The binder covers a patch on a Zeta toxin domain-containing protein from Pseudomonadota where strands and a helical stretch present aromatic side chains alongside several acidic ones. The binder is a nanobody that meets this surface mainly through CDR3. All structures and binding outcomes here are computed predictions, and none is measured in an assay.

Target sequence: MTQPELWGIVGGNGAGKSTFYTTFLKPQGIPFINADVIAIEIDSENPEQASYDAAVIAGQQREHAIKQTQNFCFETVFSHPSKIDILALAKAAGYEINLVVIYLSDTEINKVRVRQRVSEGGHNVPDDKIESRIPRAHQNIATAVDLCDSVYIFDNSSFDNPFRRIATKEDGEVALHGDDTPEWVANLFN

Starting nanobody: EVQLVESGGGLVQPGGSLTLSCAASGFTFDSKGMAWYRQAPGKKRELVAAISSGGLTNYMDSVKGRFTISRDNAKNSVYLQMNSLRAEDTAVYYCARGSKYRLAVFSWGQGTLVTVSS

This is the structural model for those sequences.
């Protein structure tokens, strides 16, 4: 019996979390439990108004997947500490816990990409929430690292080099993938 | 200390064959995916072939049917059988220890040169 896998894709709004899933995890057959997708399914014109109902449904789907020992992926900004509880519950159920961190080097890039997503039919996030969520997400990532069997950190700031590999922790081993590792990233694995 | 030591490179004529070997140490080999990359002068390093811990293989399109990656977990070794070699296969070939789903490369060998020329 293979160990069930949980994949948490975390990072600020507009960081490219759904694109990461489609590019790297969907081809592996890992199902995606995505509250933003559920919100659009509830209310395609005003998905922000369905966000609480979508979050409840996503939580129920995650609980069901854990009870069935199914692989799954979810995405979140990770700005609320309750998202750490998802990792802890899955770890207690015997899951391999994999965290993918996608960051942008400047909060203004997050805002620009959210505006572009809205112009293409995606949901909106106010600028002040984009700004406030990033530091909270970094704090929660730092708290959660010890729960994770693997952590993969990417910089998605540049169109010319998307999902640039920054750092990886896997099975207790750490690799820094260049000379330009941000200090907050380097400190995660102390 | 993780070590990946490649061997088997050399000069070969077009249409010829070579077998590359990589001896691995310093990690739990059985649980890790392994790969061969190559880098021609002035080009970016590119994935050639990968093999998962469970033996599933993946190849770049230009080498499918000509190259075969394999592993021997008892010897902590990975191999690349290269047949029907072409001039464009000339490169330094690197053994690599990868992460799950090739999201990262943890370790590189020092490389072994393959030159395909008449």
């Amino acid at each position: 019996m293979t160990q069930p896998e949980l994949w948490g894709i975390v990072g600020g709004n507009g960081a490219g979390k759904s694109t990461f899933y489609t590019t790297f995890l969907k081809p592996q057959g890992i199902p995606f439990i995505n509250a933003d997708v559920i919100a659009i399914e509830i209310d395609s014109e005003n998905p922000e108004q369905a966000s609480y109902d979508a979050a409840v449904i996503a939580g129920q789907q995650r609980e069901h997947a854990i009870k069935q020992t199914q692989n799954f992926c979810f995405e979140t900004v990770f700005s609320h500490p309750s998202k750490i509880d998802i990792l802890a519950l899955a770890k207690a159920a015997g899951y391999e816990i994999n965290l993918v961190v996608i960051y942008l080097s400047d909060t203004e890039i997050n805002k620009v990409r959210v505006r572009q997503r809205v112009s293409e039919g995606g949901h909106n996030v106010p600028d002040d929430k984009i700004e406030s969520r990033i530091p909270r997400a970094h704090q929660n990532i730092a708290t959660a690292v010890d729960l994770c069997d693997s952590v993969y950190i990417f910089d998605n700031s540049s169109f010319d080099n998307p999902f640039r590999r920054i750092a990886t922790k896997e099975d207790g081993e750490v690799a820094l993938h260049g000379d330009d590792t941000p200090e907050w990233v380097a400190n995660l694995f102390n | 200390e993780v070590q990946l030591v490649e061997s088997g490179g050399g000069l070969v004529q077009p249409g010829g064959s070579l077998t590359l070997s990589c001896a691995a140490s310093g990690f739990t080999f059985d649980s890790k995916g392994m790969a061969w990359y190559r880098q021609a002068p002035g080009k970016k390093r590119e994935l050639v072939a990968a093999i998962s811990s469970g033996g599933l293989t993946n190849y770049m399109d230009s080498v499918k049917g000509r190259f075969t990656i394999s592993r021997d977990n008892a010897k902590n070794s990975v191999y690349l059988q290269m047949n029907s070699l072409r001039a464009e296969d000339t490169a330094v070939y690197y053994c690599a220890r990868g992460s799950k789903y090739r999201l990262a490369v943890f370790s590189w060998g020092q490389g072994t040169l393959v030159t395909v020329s008449s």

Each round makes a substitution in the baseline, the best design so far.

Round 1 is K32D in CDR1, where the binder's lysine forms salt bridges with target Glu170 and Asp171. For this variant, predicted binding deteriorates sharply. No reliable pose emerges, plausibly because aspartate brings repulsion to an acidic site.

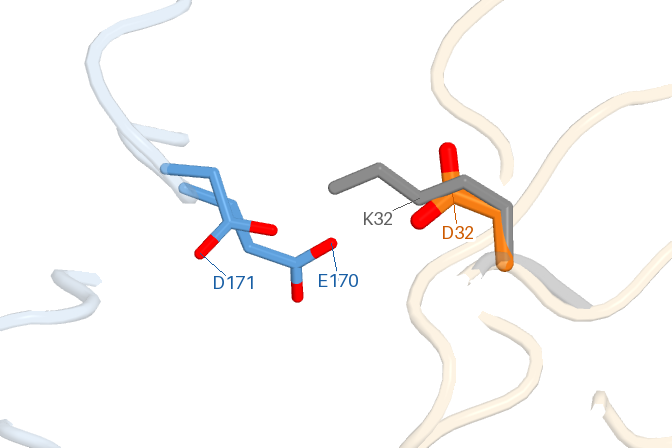
K32D, overlaid on the earlier pose near target Glu170 and Asp171, with the old side chain gray, the new one orange and target residues blue. The close-ups each come from a single predicted structure, whose polar contacts are dashed; the discussion ignores those that don't recur across predictions.

Round 2, R102F, replaces a CDR3 arginine whose backbone hydrogen-bonds to target Arg165. Computed binding is tighter, and R102F enters the baseline. The backbone bond persists. Binder Leu56 now meets target Pro27 and binder Ser99 meets target Tyr152, while binder Lys100 leaves target Trp7. Phenylalanine adds no contact of its own, so the benefit may come from removing positive charge near Arg165 or from reshaping the loop.

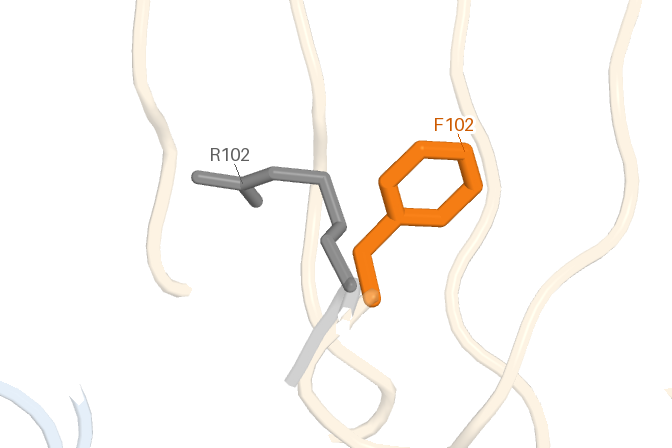
R102F, with no target residue close enough to draw.

Round 3, S99G, removes a CDR3 side chain resting against target Tyr152. With it introduced, predicted binding holds about steady, and the baseline keeps serine. Glycine only grazes target Glu170, binder Lys32 loses target Asp171, and binder Lys100 shifts its packing from target Glu5 to Trp7. The serine's contact appears dispensable.

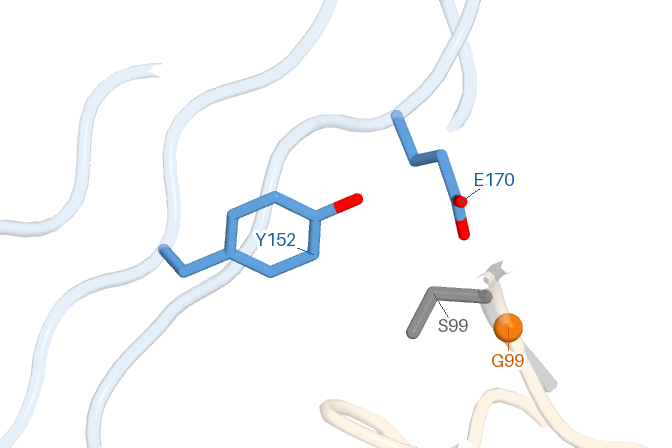
S99G with target Tyr152 and Glu170.

Round 4 is F106K, at a CDR3 ring lying across target Thr168, Glu170, Glu173 and Ala175. For this variant, modelled binding deteriorates. Lysine pairs with Glu170, but the ring's packing disappears, as do the bridges from binder Lys32 to Glu170 and binder Arg97 to Glu173. The added charge seems to compete with existing pairs.

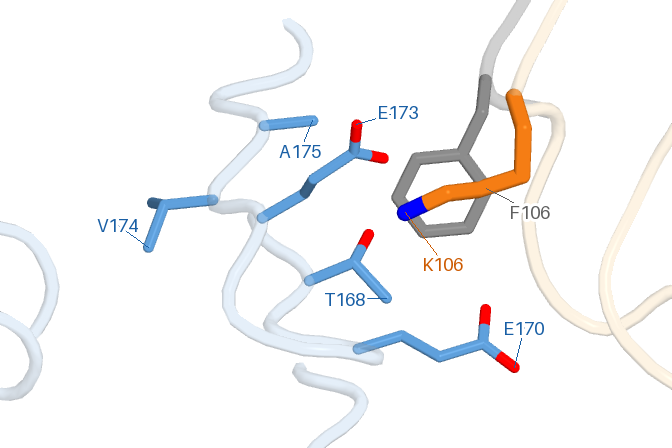
F106K with target Thr168, Glu170, Glu173 and Ala175.

Round 5, Y101S, changes a CDR3 tyrosine that hydrogen-bonds to target Glu5 and lies against Trp7 and Gln28. Computed binding is weaker. Serine retains only Trp7, and binder Phe102 loses its backbone bond to target Arg165. Serine is probably too short to span this site.

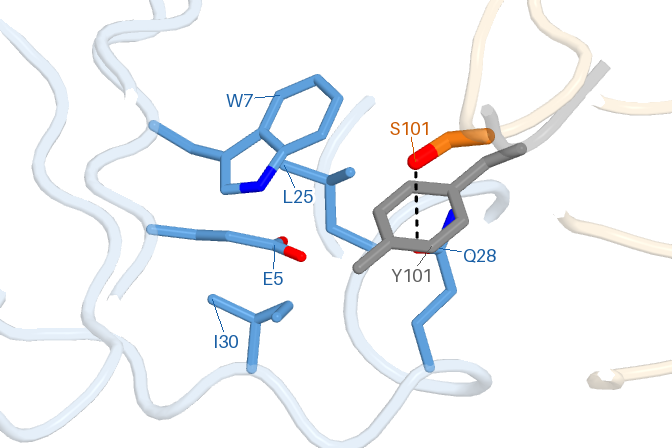
Y101S with target Glu5, Trp7 and Gln28.

Round 6, S99W, returns to the serine against target Tyr152. With tryptophan introduced, predicted binding declines steeply. The complex has no dependable pose, which suggests too little room for an indole ring.

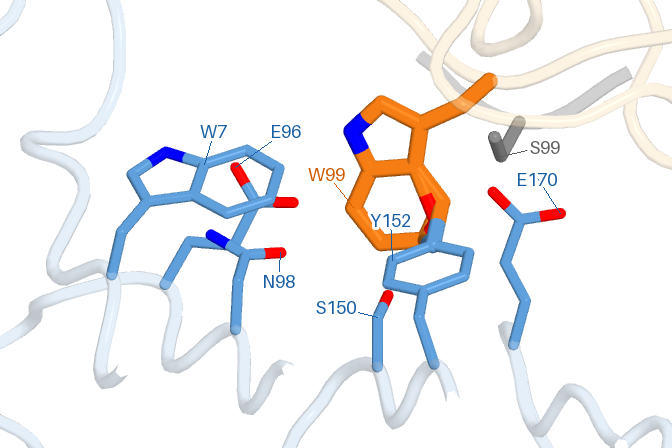
S99W with target Trp7, Glu96, Tyr152 and Glu170.

Round 7 is L56V in CDR2, where leucine touches target Pro27. For this variant, predicted binding improves, and L56V joins R102F in the baseline. Valine contacts both Pro27 and Gln28, and hydrogen bonds appear from binder Ser52 to target Gln28 and from binder framework Tyr37 to target Arg165. The shorter side chain may let the nanobody settle closer.

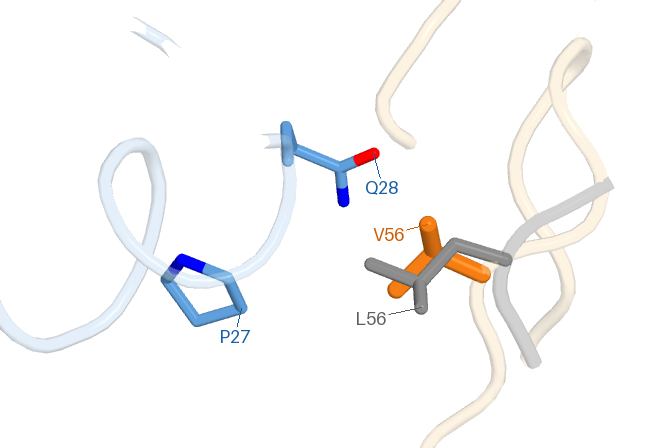
L56V with target Pro27 and Gln28.

Round 8, K100Y, replaces a CDR3 lysine that forms salt bridges with target Glu5 and Glu96 and a backbone hydrogen bond to Glu170. Computed binding is much weaker. No pose is trustworthy, likely because a bulky neutral ring cannot replace the charge between those glutamates.

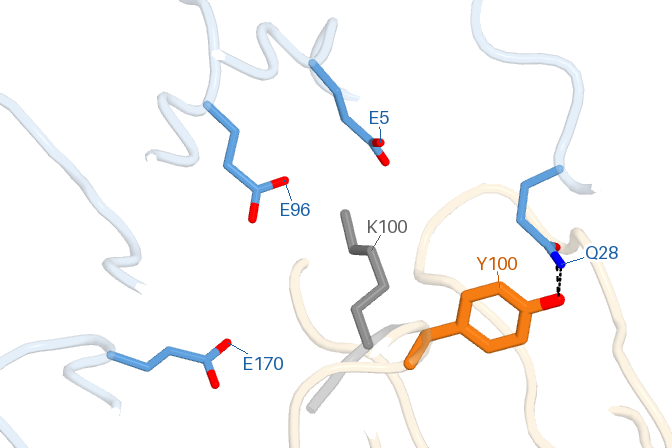
K100Y with target Glu5, Glu96 and Glu170.

Round 9, S52N, alters the CDR2 serine hydrogen-bonded to target Gln28. With asparagine introduced, modelled binding declines. The new residue finds no stable partner, binder Val56 loses Gln28, and binder Tyr37 loses target Arg165. The longer amide may not fit where a hydroxyl does.

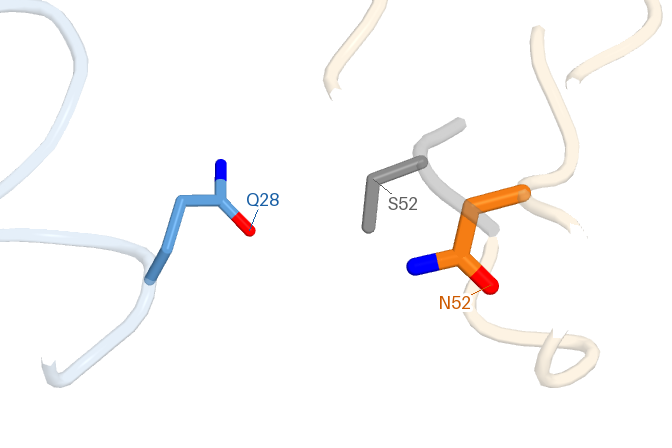
S52N with target Gln28.

Round 10 is V105L, at a CDR3 valine that only brushes target Arg165, Ala175 and His177. For this variant, predicted binding deteriorates greatly. Leucine still skims Ala175 and His177, while binder Tyr37 loses Arg165 and binder Tyr101 loses target Ile30. These changes hardly explain so large a drop, though valine may support the loop's shape.

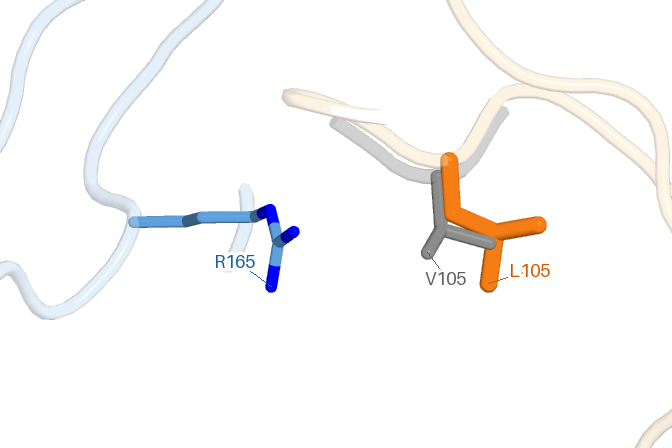
V105L with target Arg165.

Round 11, L103I, changes a CDR3 leucine nestled among target Trp7, Phe20, Phe24 and Tyr152, its backbone bonded to Arg165. Computed binding is weaker. Isoleucine keeps those rings and adds target Phe154, but binder residues 37, 102 and 103 all lose their hydrogen bonds to Arg165. Branching beside the backbone probably disturbs that pairing.

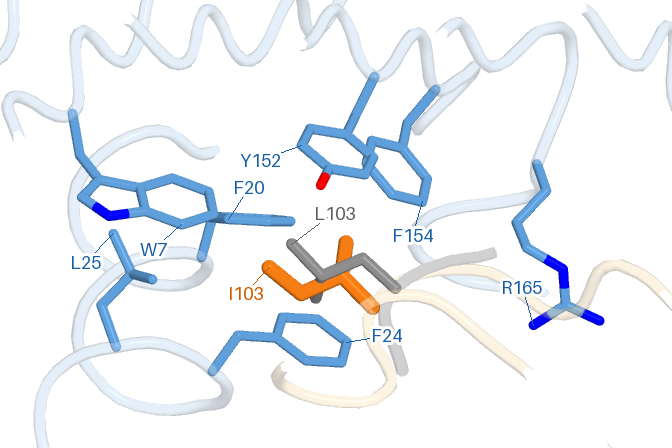
L103I with target Trp7, Phe20, Phe24, Tyr152, Phe154 and Arg165.

Round 12, S99A, takes the hydroxyl from the serine beside target Tyr152. With alanine introduced, predicted binding declines sharply. Alanine makes only glancing contacts, binder Ser52 and Val56 lose target Gln28, and binder Tyr37 loses target Arg165. Since glycine is tolerated on an earlier baseline, the missing hydroxyl alone is an unconvincing explanation.

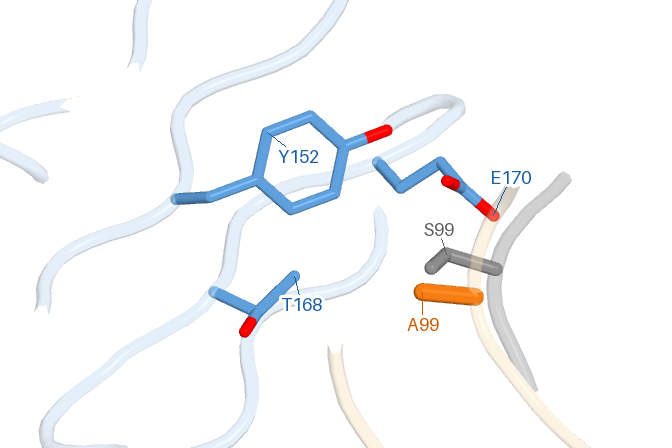
S99A with target Tyr152, Thr168 and Glu170.

Round 13 is Y101W, at the tyrosine now contacting target Glu5, Trp7, Gln28 and Ile30. For this variant, modelled binding deteriorates severely. No reliable pose is found. The wider ring may fit poorly and fail to keep the polar link to Glu5.

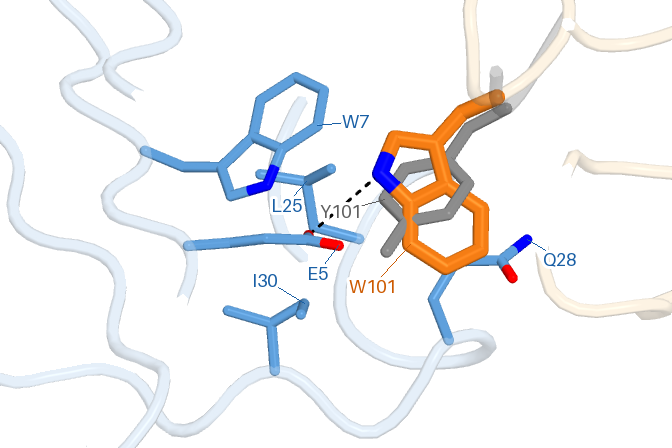
Y101W with target Glu5, Trp7, Gln28 and Ile30.

Round 14, S99M, lengthens the side chain that rests on target Tyr152. Computed binding is weaker. Methionine keeps Tyr152 and reaches target Arg165, Thr168 and His177, and binder Arg97 gains a bridge to target Glu170. However, binder Ser52 and Val56 lose target Gln28, and binder Tyr37 loses Arg165. The extra bulk may gain local contact by tilting CDR2 away.

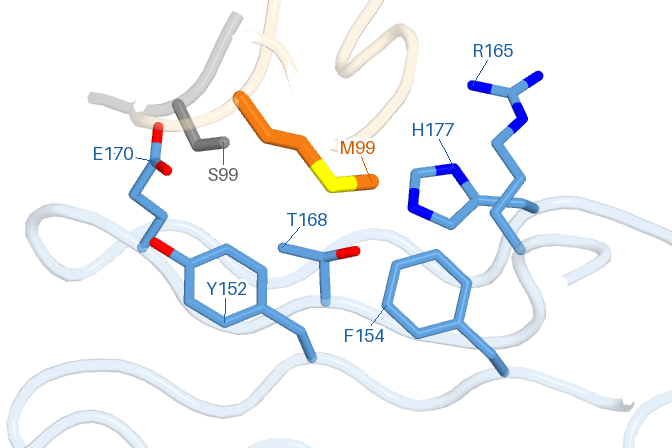
S99M with target Tyr152, Arg165, Thr168 and His177.

Round 15, L103V, shortens the leucine in the target's aromatic cluster. With valine introduced, predicted binding declines steeply. Valine keeps target Phe20, Phe24 and Tyr152 but loses Trp7 and the backbone bond to Arg165, and binder Arg97 parts from target Glu173. It likely combines isoleucine's awkward branching with insufficient reach.

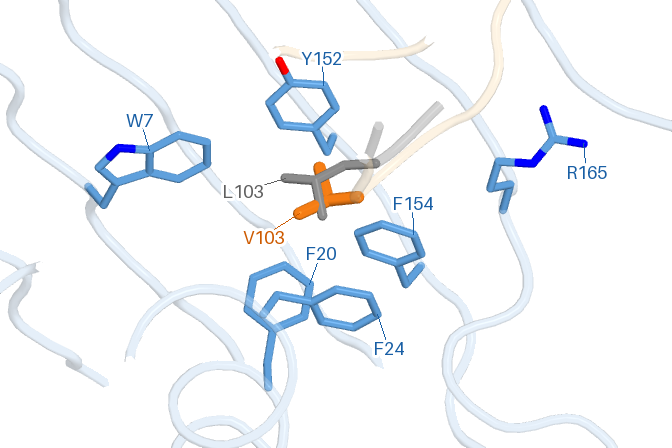
L103V with target Trp7, Phe20, Phe24, Tyr152 and Arg165.

Round 16 is Y101R, at the tyrosine bonded to target Glu5 and lying along Trp7, Gln28 and Ile30. For this variant, predicted binding persists roughly unchanged, and the baseline keeps tyrosine. Arginine preserves the packing, forms a salt bridge with Glu5 and hydrogen-bonds to Gln28. Those gains may be offset by the hydrogen bonds lost from binder Tyr37, Ser52 and Phe102.

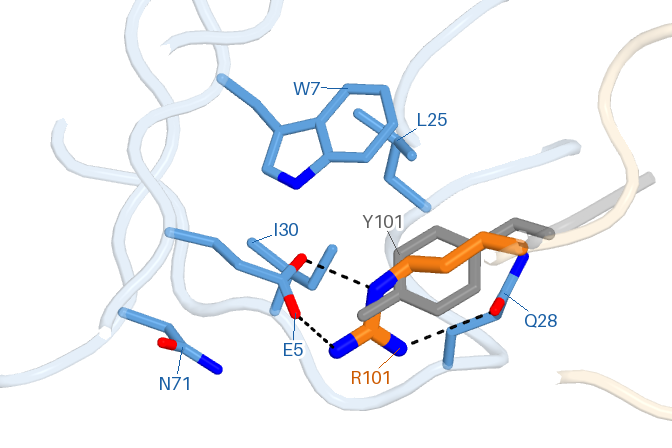
Y101R with target Glu5, Trp7, Gln28 and Ile30.

Round 17, K32Y, replaces the lysine paired with target Glu170 and Asp171. Computed binding is weaker. Tyrosine holds no lasting contact, and binder Lys100 loses its backbone bond to Glu170. Together with K32D, this suggests that removing the positive charge is costly and reversing it costlier.

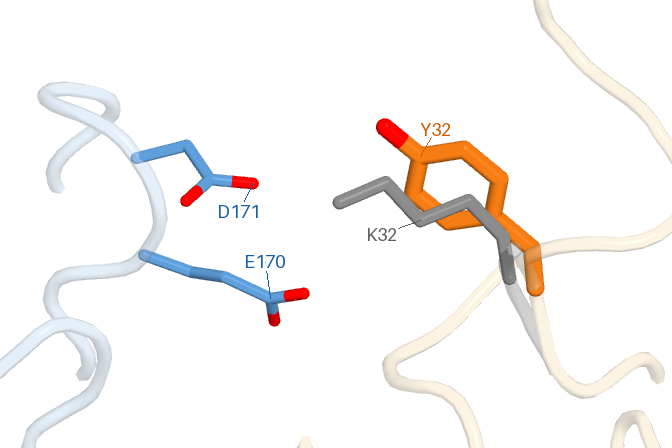
K32Y with target Glu170 and Asp171.

Round 18 repeats Y101S on the baseline carrying L56V, where tyrosine touches target Ile30 as well as Glu5, Trp7 and Gln28. With serine introduced, predicted binding declines sharply. Again only Trp7 remains in contact, and binder Ser52 and Phe102 lose their hydrogen bonds. The penalty may exceed that of round 5 because this baseline has more to lose around Gln28.

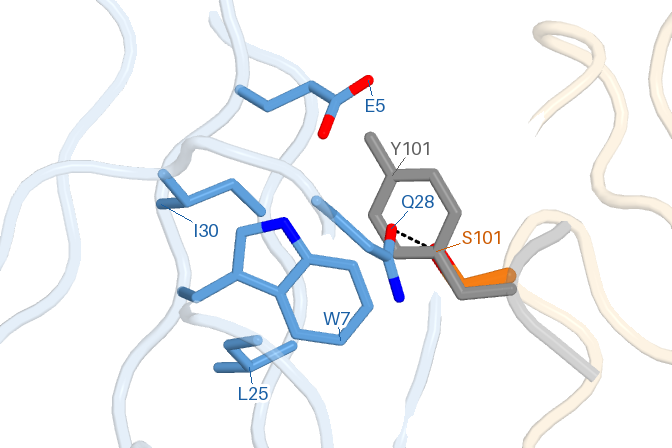
Y101S with target Glu5, Trp7, Gln28 and Ile30.

The best design carries R102F and L56V. It ranks far above the start in predicted binding, with moderate confidence in its modelled interface.

Final nanobody: EVQLVESGGGLVQPGGSLTLSCAASGFTFDSKGMAWYRQAPGKKRELVAAISSGGVTNYMDSVKGRFTISRDNAKNSVYLQMNSLRAEDTAVYYCARGSKYFLAVFSWGQGTLVTVSS

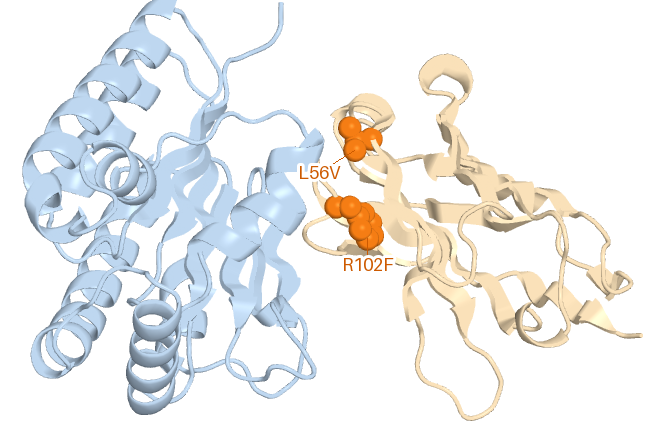
The final complex, target pale blue and binder pale orange, with the side chains changed by R102F and L56V as orange spheres.

The predictions favor a hydrophobic CDR3 anchor with well-placed positive charges around it. Binder Leu103 suits the target's aromatic cluster, while its backbone and that of Phe102 bond to target Arg165. Binder Lys32, Arg97 and Lys100 meet the target's acidic residues, yet position 106 does better with phenylalanine than lysine, and 102 with phenylalanine than arginine. Binder position 101 favors a long side chain with a polar tip that reaches target Glu5, either tyrosine or arginine. Compact residues suit the rest of the binder's interface: Ser52 and Val56 by target Gln28, valine at 105, and serine or possibly glycine at 99. The predictions argue against removing the charge at 32 or 100, branching near the backbone at 103, serine or tryptophan at 101, alanine or bulk at 99, and longer side chains at 52 or 105.